# Reading a nanobody interface through its mutants

The target is a ribbon-helix-helix domain-containing protein from Elstera, possibly a single domain of it.

Target sequence: MPTHPDTRPPRRASPLLSDSTLRCQTVRIGTRRTSLRLEPEMWDALETITRLTGRSLPQVMTDIDLYRQQSSLTSAVRVVILKFFRAAALDSAAPPTHWLDSAIRPPRATPPERQRA

Starting nanobody binder, numbered sequentially along the chain: QVQLVESGGGSVQAGGSLRLSCAASGQNIRILAVGWFRQAPGKEREGVAALISILGGTYYADSVKGRFTVSLDNAKNTVYLQMNSLKPEDTALYYCAALIERPGGDPTDNVKRYWGQGTQVTVSA

Predicted complex (target, then binder):
Amino acid sequence: MPTHPDTRPPRRASPLLSDSTLRCQTVRIGTRRTSLRLEPEMWDALETITRLTGRSLPQVMTDIDLYRQQSSLTSAVRVVILKFFRAAALDSAAPPTHWLDSAIRPPRATPPERQRA
Amino acid sequence: QVQLVESGGGSVQAGGSLRLSCAASGQNIRILAVGWFRQAPGKEREGVAALISILGGTYYADSVKGRFTVSLDNAKNTVYLQMNSLKPEDTALYYCAALIERPGGDPTDNVKRYWGQGTQVTVSA
Repeated sequence: MPTHPDTRPPRRASPLLSDSTLRCQTVRIGTRRTSLRLEPEMWDALETITRLTGRSLPQVMTDIDLYRQQSSLTSAVRVVILKFFRAAALDSAAPPTHWLDSAIRPPRATPPERQRA
Repeated sequence: QVQLVESGGGSVQAGGSLRLSCAASGQNIRILAVGWFRQAPGKEREGVAALISILGGTYYADSVKGRFTVSLDNAKNTVYLQMNSLKPEDTALYYCAALIERPGGDPTDNVKRYWGQGTQVTVSA
């Protein structure tokens, strides 16, 4: 089979509906990196969260990973995004950092480690 | 300049339906999240429904779940609350509030919450 060259491509057809809606990005969590696949509106939502709260994306992702317990990272991220904007819709008195902290942590979170004595 | 304008309140008999609207005025705005609230006489204001328009997710208080539906028409920047199977305990002043992004504003202050004026819903037995 000859390798030469497809001169060039024409154009695209209607690729939007046939393509995956997921967009993969590499994110940093603590000292490691991982790939995360989310819809574009989820990535937009994460960026909006970082702007509203002043927290970096690595900080947000690290905290989500810390408190997610049994959930996959992707599932936990989606849940946090949903809870954040639900709080933004319904908790008119709190600042955005409170919406985020409440979305990430259980209402009575125990510290992740018992540094007792 | 962004304003929320509510409409659709009124009186209805138990079992009836009403549709509230909350239209956001202004150019180049994006509605990120909307909450519908109600306050009955002598009670605290409570959130009854939310639409996370950036994600498409919804939330409903247990007292209205299955009876109320929130939706958004992005082309008109208008949020709706469809209220079905209304009960006398649904009688309240209803408010919408929306978290709205305005491109080109101050980056530290380009997302704000706006409130509608409130509209009365009265459900008679």

All structures and binding outcomes here are computational predictions, and none has been measured.

## CDR3 and the target's helical surface

What happens when the binder carries Tyr59Val and Arg113Leu?

Result: A large predicted loss, with no reliable bound pose. In the parent sequence, Tyr59 in CDR2 rests against target Arg86 and Leu90, while Arg113 in CDR3 hydrogen-bonds to the backbone of target Ala88 and Ala89. Valine has less reach and leucine's side chain cannot hydrogen-bond, so either mutation could be responsible.

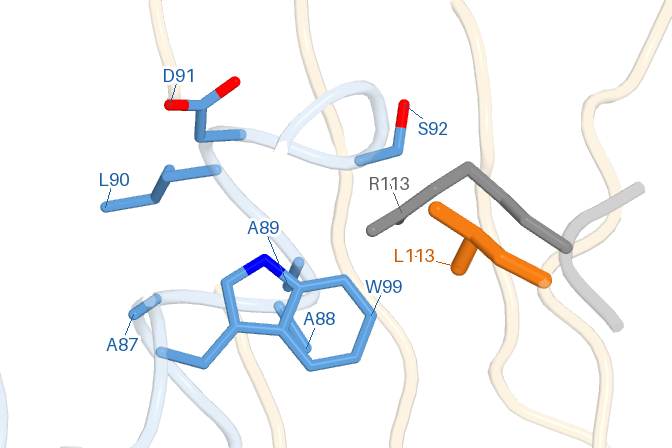
Arg113Leu beside target Ala88, Ala89 and Ser92, with the old side chain gray, the new one orange and target residues blue. Each close-up shows one of several predicted models, with close polar atoms joined by dashes; the text follows the consensus of the predictions, so the two can differ.

How do Leu99Asn and Val111Ile, both in CDR3, fare?

Result: Predicted binding is greatly reduced, and the mutant has no dependable pose. Binder Leu99 grazes target Leu52 and Ala88, and binder Val111 packs against that same leucine. Isoleucine preserves the nonpolar character, so polar asparagine in these surroundings seems the likelier problem.

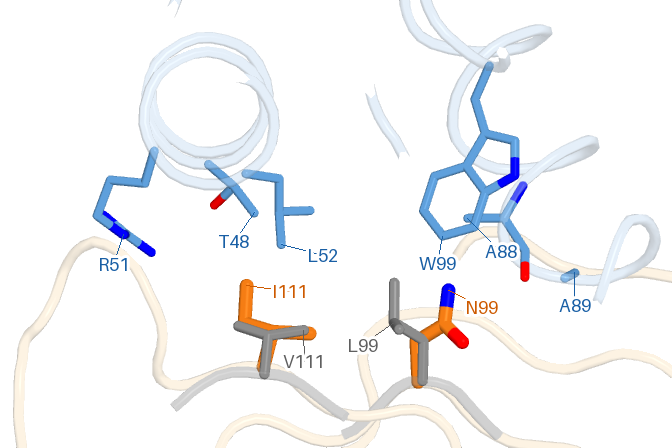
Leu99Asn and Val111Ile, overlaid on the parent pose near target Leu52 and Ala88.

What if Val111Ile is paired with Glu101Arg?

Result: The pair is predicted to be tolerated, and the parent sequence stays. Binder Glu101 in CDR3 forms a salt bridge with target Arg51. Arginine brings a like charge near Arg51, but bridges to target Asp44 and hydrogen-bonds to Thr48, which may compensate. Binder Ile111 contacts target Arg51 as well as Leu52.

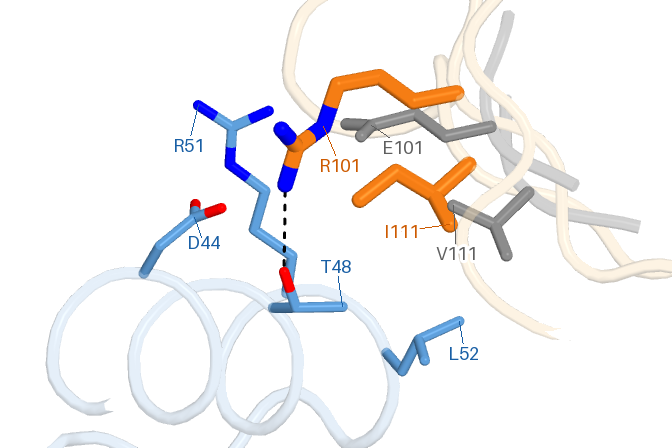
Glu101Arg and Val111Ile with target Asp44, Thr48, Arg51 and Leu52.

## CDR1 and its neighbours

What do Leu32Ile and Arg113Lys do together?

Result: Predicted binding is essentially unchanged, so neither is kept. In CDR1, Leu32 only brushes target Thr48, whereas Ile32 packs against target Phe85. Binder Lys113 hydrogen-bonds to the backbone of target Ala88 and Asp91 and touches Trp99. Being long and positively charged, it can plausibly do much of arginine's job here.

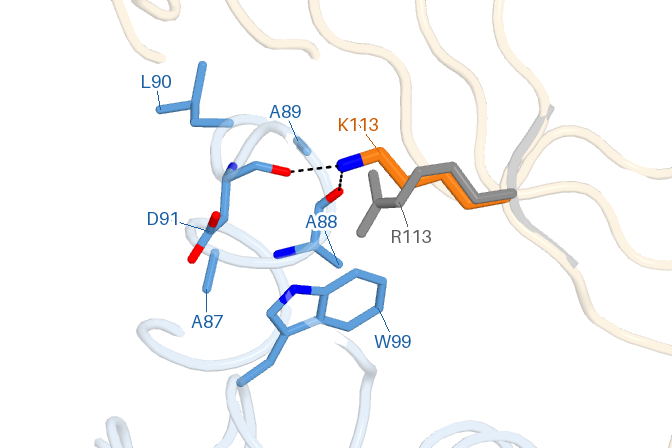
Arg113Lys near target Ala88, Asp91 and Trp99, with the old binder overlaid on the new pose.

What follows from Gly35Arg with Tyr59Trp?

Result: The pair is predicted to be severely damaging, leaving no credible pose. Binder Gly35 lies at the end of CDR1, just within reach of target Ala89 and Leu90. A long, charged side chain may not fit there, and tryptophan could also crowd the place where Tyr59 meets target Arg86 and Leu90.

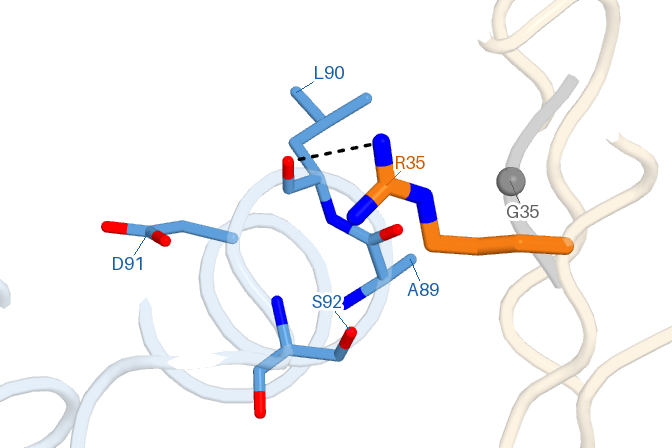
Gly35Arg beside target Ala89 and Leu90.

How does the binder respond to Leu32Phe and Leu99Phe?

Result: A predicted loss. Both leucines touch the target only lightly, whereas binder Phe32 packs against target Asp44 and Ala45, and binder Phe99 against Leu52, Phe85 and Ala88. However, binder Ile54 loses target Asp44 and Ala45, and binder Glu101 ends up near the like-charged Asp44. The rings may displace useful contacts as they make their own.

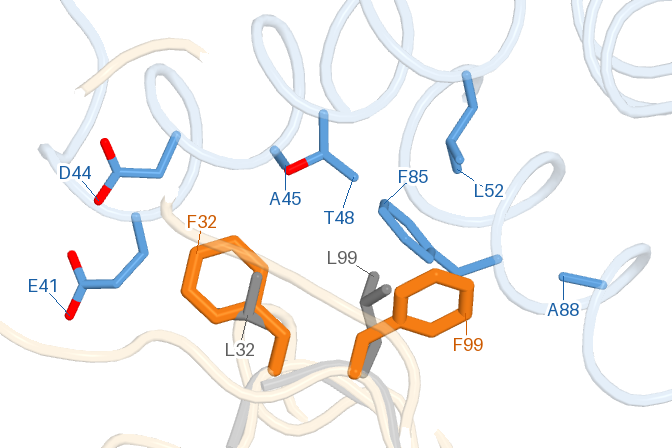
Leu32Phe and Leu99Phe near target Asp44, Ala45, Leu52 and Phe85, with the old binder overlaid on the new pose.

## CDR2 and the surface around target Phe85

What is the effect of Leu32Ile with Leu55Phe?

Result: A predicted gain, and this mutant becomes the parent sequence. Binder Ile32 again reaches target Phe85. In CDR2, Leu55 lies against target Met42 and Ile81, and phenylalanine extends that packing to Leu82 and Phe85. The ring probably covers this hydrophobic patch more fully, though neither mutation is tested alone.

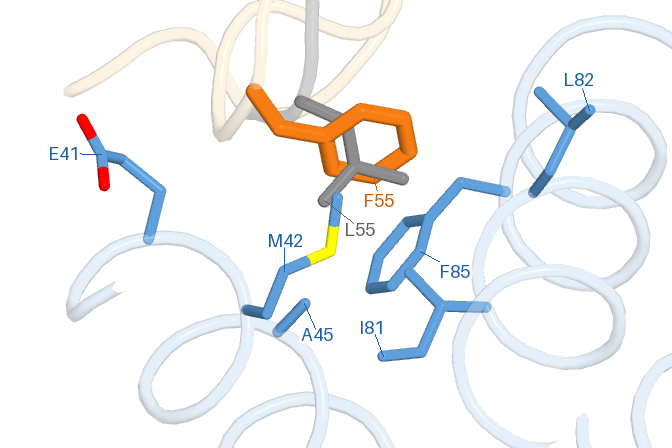
Leu55Phe among target Met42, Ile81, Leu82 and Phe85.

Where do Phe55Glu and Leu99Phe lead?

Result: Predicted binding is sharply reduced, and no trustworthy pose emerges. Glutamate replaces the binder ring on target Met42, Ile81, Leu82 and Phe85, where burying a charge should be costly. Phe99, replacing a leucine that skims target Leu52 and Ala88, may contribute, since it also appears in an earlier predicted loss.

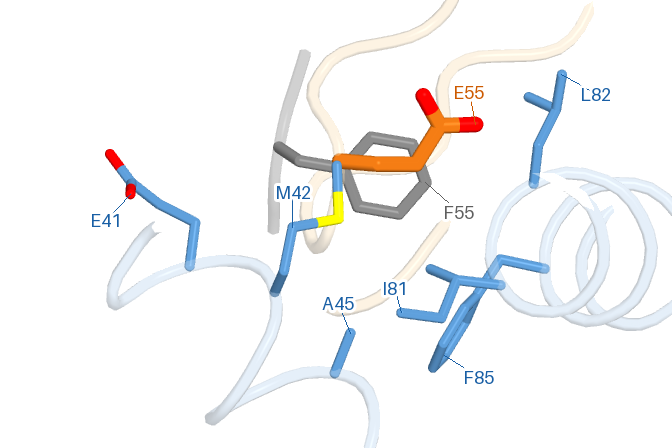
Phe55Glu, overlaid on the parent pose near target Met42, Ile81 and Phe85.

What about Gly35Tyr together with Ile52Glu?

Result: A large predicted loss, without a convincing pose. Binder Ile52 in CDR2 packs against target Phe85, an unlikely partner for a carboxylate. Tyrosine also adds bulk where binder Gly35 approaches target Ala89 and Leu90. Either could disrupt the fit.

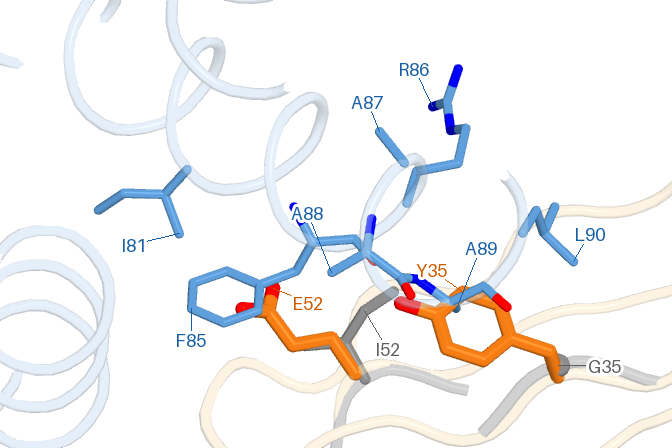
Gly35Tyr and Ile52Glu, overlaid on the parent pose near target Phe85, Ala89 and Leu90.

What comes of Ser53Ala with Val111Ile?

Result: The pair is predicted to be advantageous and joins the parent sequence. Binder position 53, in CDR2, has no consistent target contact with either residue, and Ile111 packs against target Leu52 as valine does. Elsewhere, binder Leu99 settles against target Ala88 and Trp99, and binder Asn110 gains a hydrogen bond to target Arg51. A subtle adjustment of CDR3 may explain the gain, but which mutation causes it is unresolved.

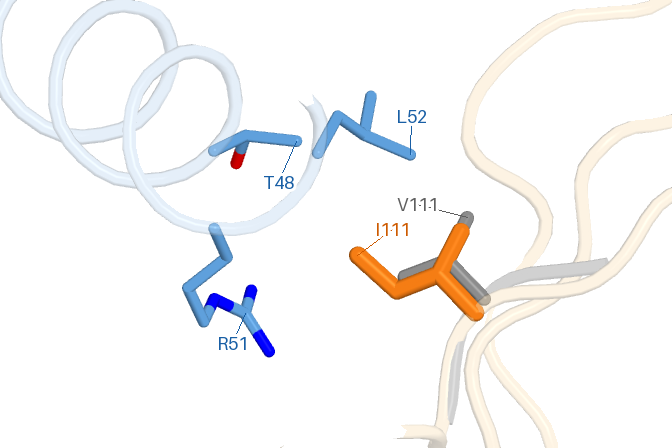
Val111Ile beside target Thr48, Arg51 and Leu52.

## The flanks at target Arg51, Arg86 and Ala88

How do Asn110Leu and Arg113Lys affect the complex?

Result: Predicted binding is reduced. Leucine cannot make binder Asn110's hydrogen bond to target Arg51 and only grazes that residue. Binder Lys113 bonds to the backbone of target Ala88 and Ala89 but lacks arginine's contact with Ser92. Binder Ile54 also loses target Asp44 and Thr48, so the cost may be spread across the interface.

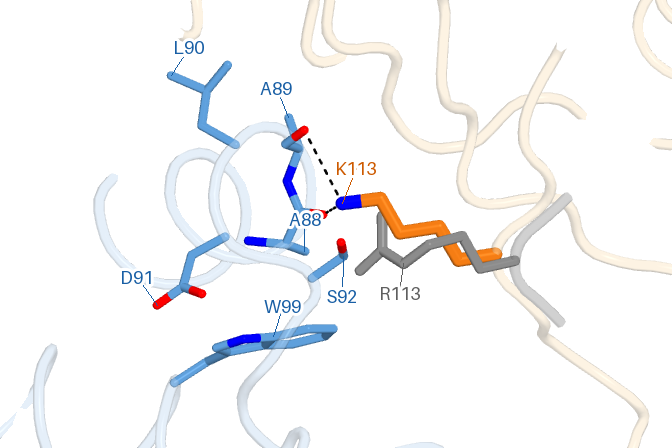
Arg113Lys beside target Ala88, Ala89 and Ser92.

What changes with Tyr59Phe and Leu99Met?

Result: Both together are predicted to be tolerated, and the parent sequence stands. Binder Phe59 keeps tyrosine's contact with target Arg86 and adds Leu82, suggesting that the hydroxyl is dispensable. Binder Met99 stays nonpolar but touches target Ala88 and Trp99 more lightly than leucine does.

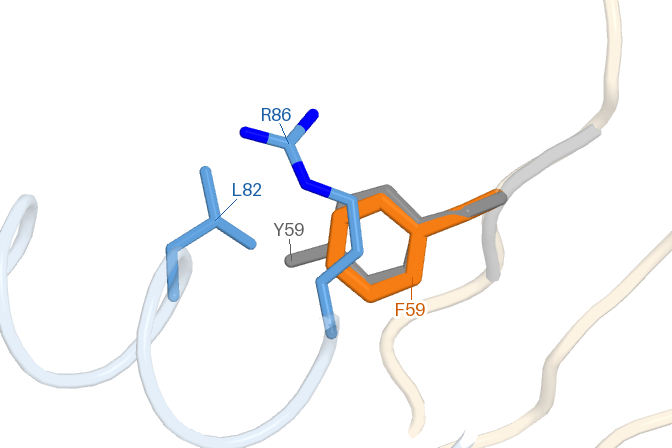
Tyr59Phe with target Leu82 and Arg86.

What happens with Gly57Val and Glu101Arg?

Result: A large predicted loss, with a shifted pose. In CDR2, Gly57 has no lasting target contact, whereas valine presses against target Leu82. Binder Arg101 gives up the salt bridge to target Arg51 and sits near its like charge. It still hydrogen-bonds to target Thr48, but the earlier bridge to Asp44 is absent. Since Glu101Arg is tolerated in another mutant, valine or the combination may be what moves the binder.

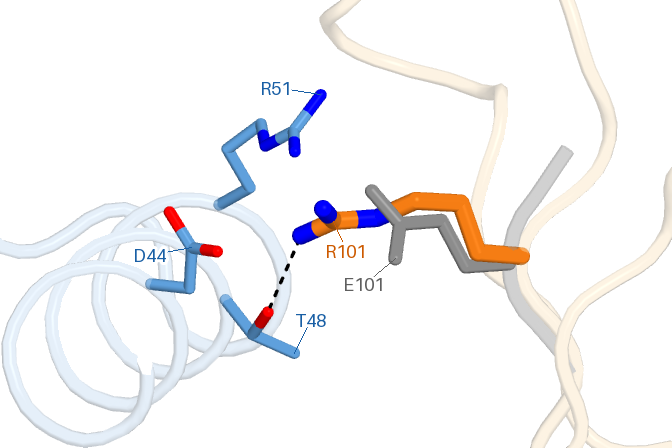
Glu101Arg near target Asp44, Thr48 and Arg51, with the old binder overlaid on the new pose.

How does the pairing of Phe55Ile and Tyr59Met fare?

Result: Predicted binding is about the same, and neither is carried forward. Binder Ile55 keeps target Met42 and Ile81, trading Ala45 and Phe85 for Leu82. Binder Met59 packs against target Arg86 as tyrosine does. Nonpolar contact apparently suffices at these positions, even without a ring.

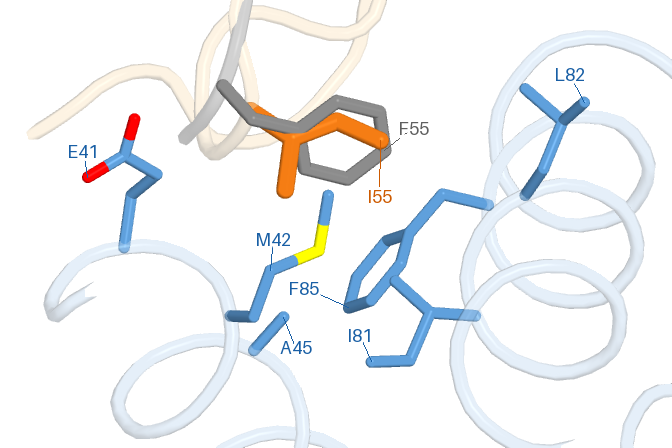
Phe55Ile among target Met42, Ala45, Ile81, Leu82 and Phe85.

What do Thr108Ser and Asn110Thr do in CDR3?

Result: The mutant is predicted to be neutral, leaving the parent sequence in place. Neither residue at binder position 108 engages the target consistently. Binder Thr110 loses asparagine's hydrogen bond and only brushes target Arg51. That bond therefore seems optional, and its absence is unlikely to explain the Asn110Leu mutant by itself.

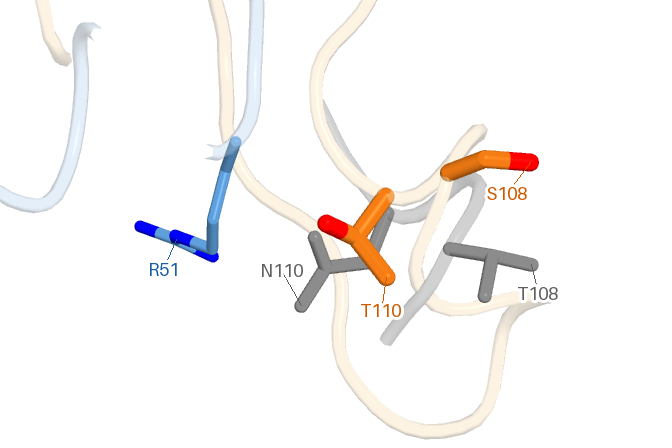
Thr108Ser and Asn110Thr with target Arg51.

What is the outcome of Leu99Val with Ile111Val?

Result: The pair is predicted to be strongly damaging. Binder Val99 keeps target Ala88 but exchanges Trp99 for Leu52. Binder Val111 still contacts target Leu52, while binder Asn110 loses its bond to Arg51. Shortening both side chains may loosen CDR3 packing, although these modest contact changes do not fully explain so large a loss.

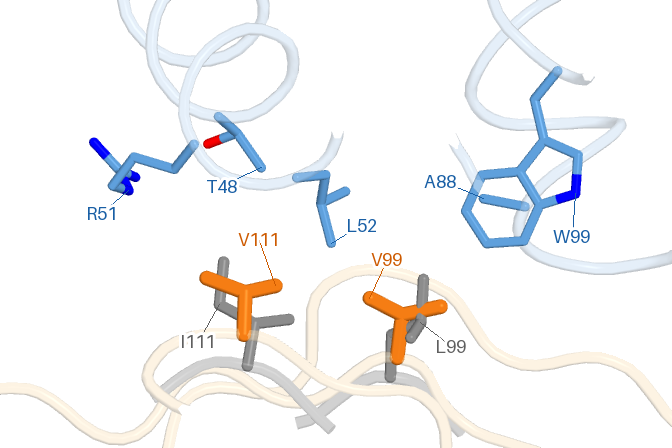
Leu99Val and Ile111Val near target Arg51, Leu52, Ala88 and Trp99.

## The whole interface

The best design carries Leu32Ile, Ser53Ala, Leu55Phe and Val111Ile. Its interface is modelled with confidence, and its predicted binding is greatly improved over the start.

Final sequence: QVQLVESGGGSVQAGGSLRLSCAASGQNIRIIAVGWFRQAPGKEREGVAALIAIFGGTYYADSVKGRFTVSLDNAKNTVYLQMNSLKPEDTALYYCAALIERPGGDPTDNIKRYWGQGTQVTVSA

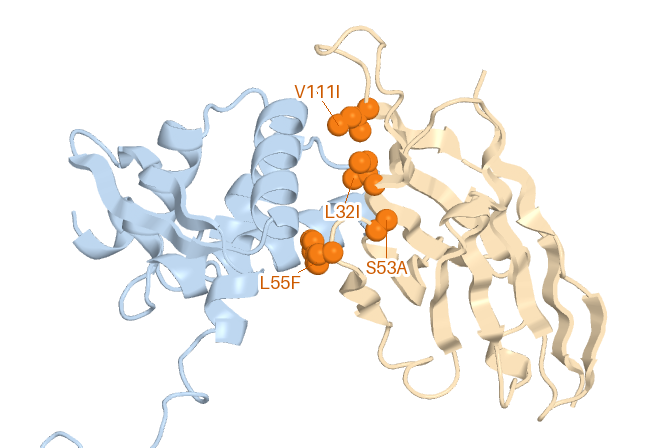
The final complex, with the target pale blue, the binder pale orange and side chains that differ from the start as orange spheres.

The predictions favor a hydrophobic centre. Binder Ile32, Ile52, Ile54 and Phe55 gather around target Phe85, with Phe55 also covering Met42 and Ile81, and isoleucine is tolerated in its place. Binder Phe37 and Ala50 meet target Leu90. Against target Arg86, binder position 59 accepts tyrosine, phenylalanine or methionine. In CDR3, the favored pair is Leu99, against target Ala88 and Trp99, and Ile111, against target Leu52.

Around that centre, the models favor complementary polar groups: binder Arg30 with target Asp44, binder Glu101 with target Arg51, and binder Arg113 donating a hydrogen bond to the backbone of target Ala88. A small polar residue suits binder position 110.

Because mutations come in pairs, the warnings are inferences. In the binder, the predictions argue against charge at 52 or 55, bulk in place of Gly35 or Gly57, phenylalanine at 32, valine or tryptophan at 59, leucine at 110 or 113, and asparagine, phenylalanine or valine at 99.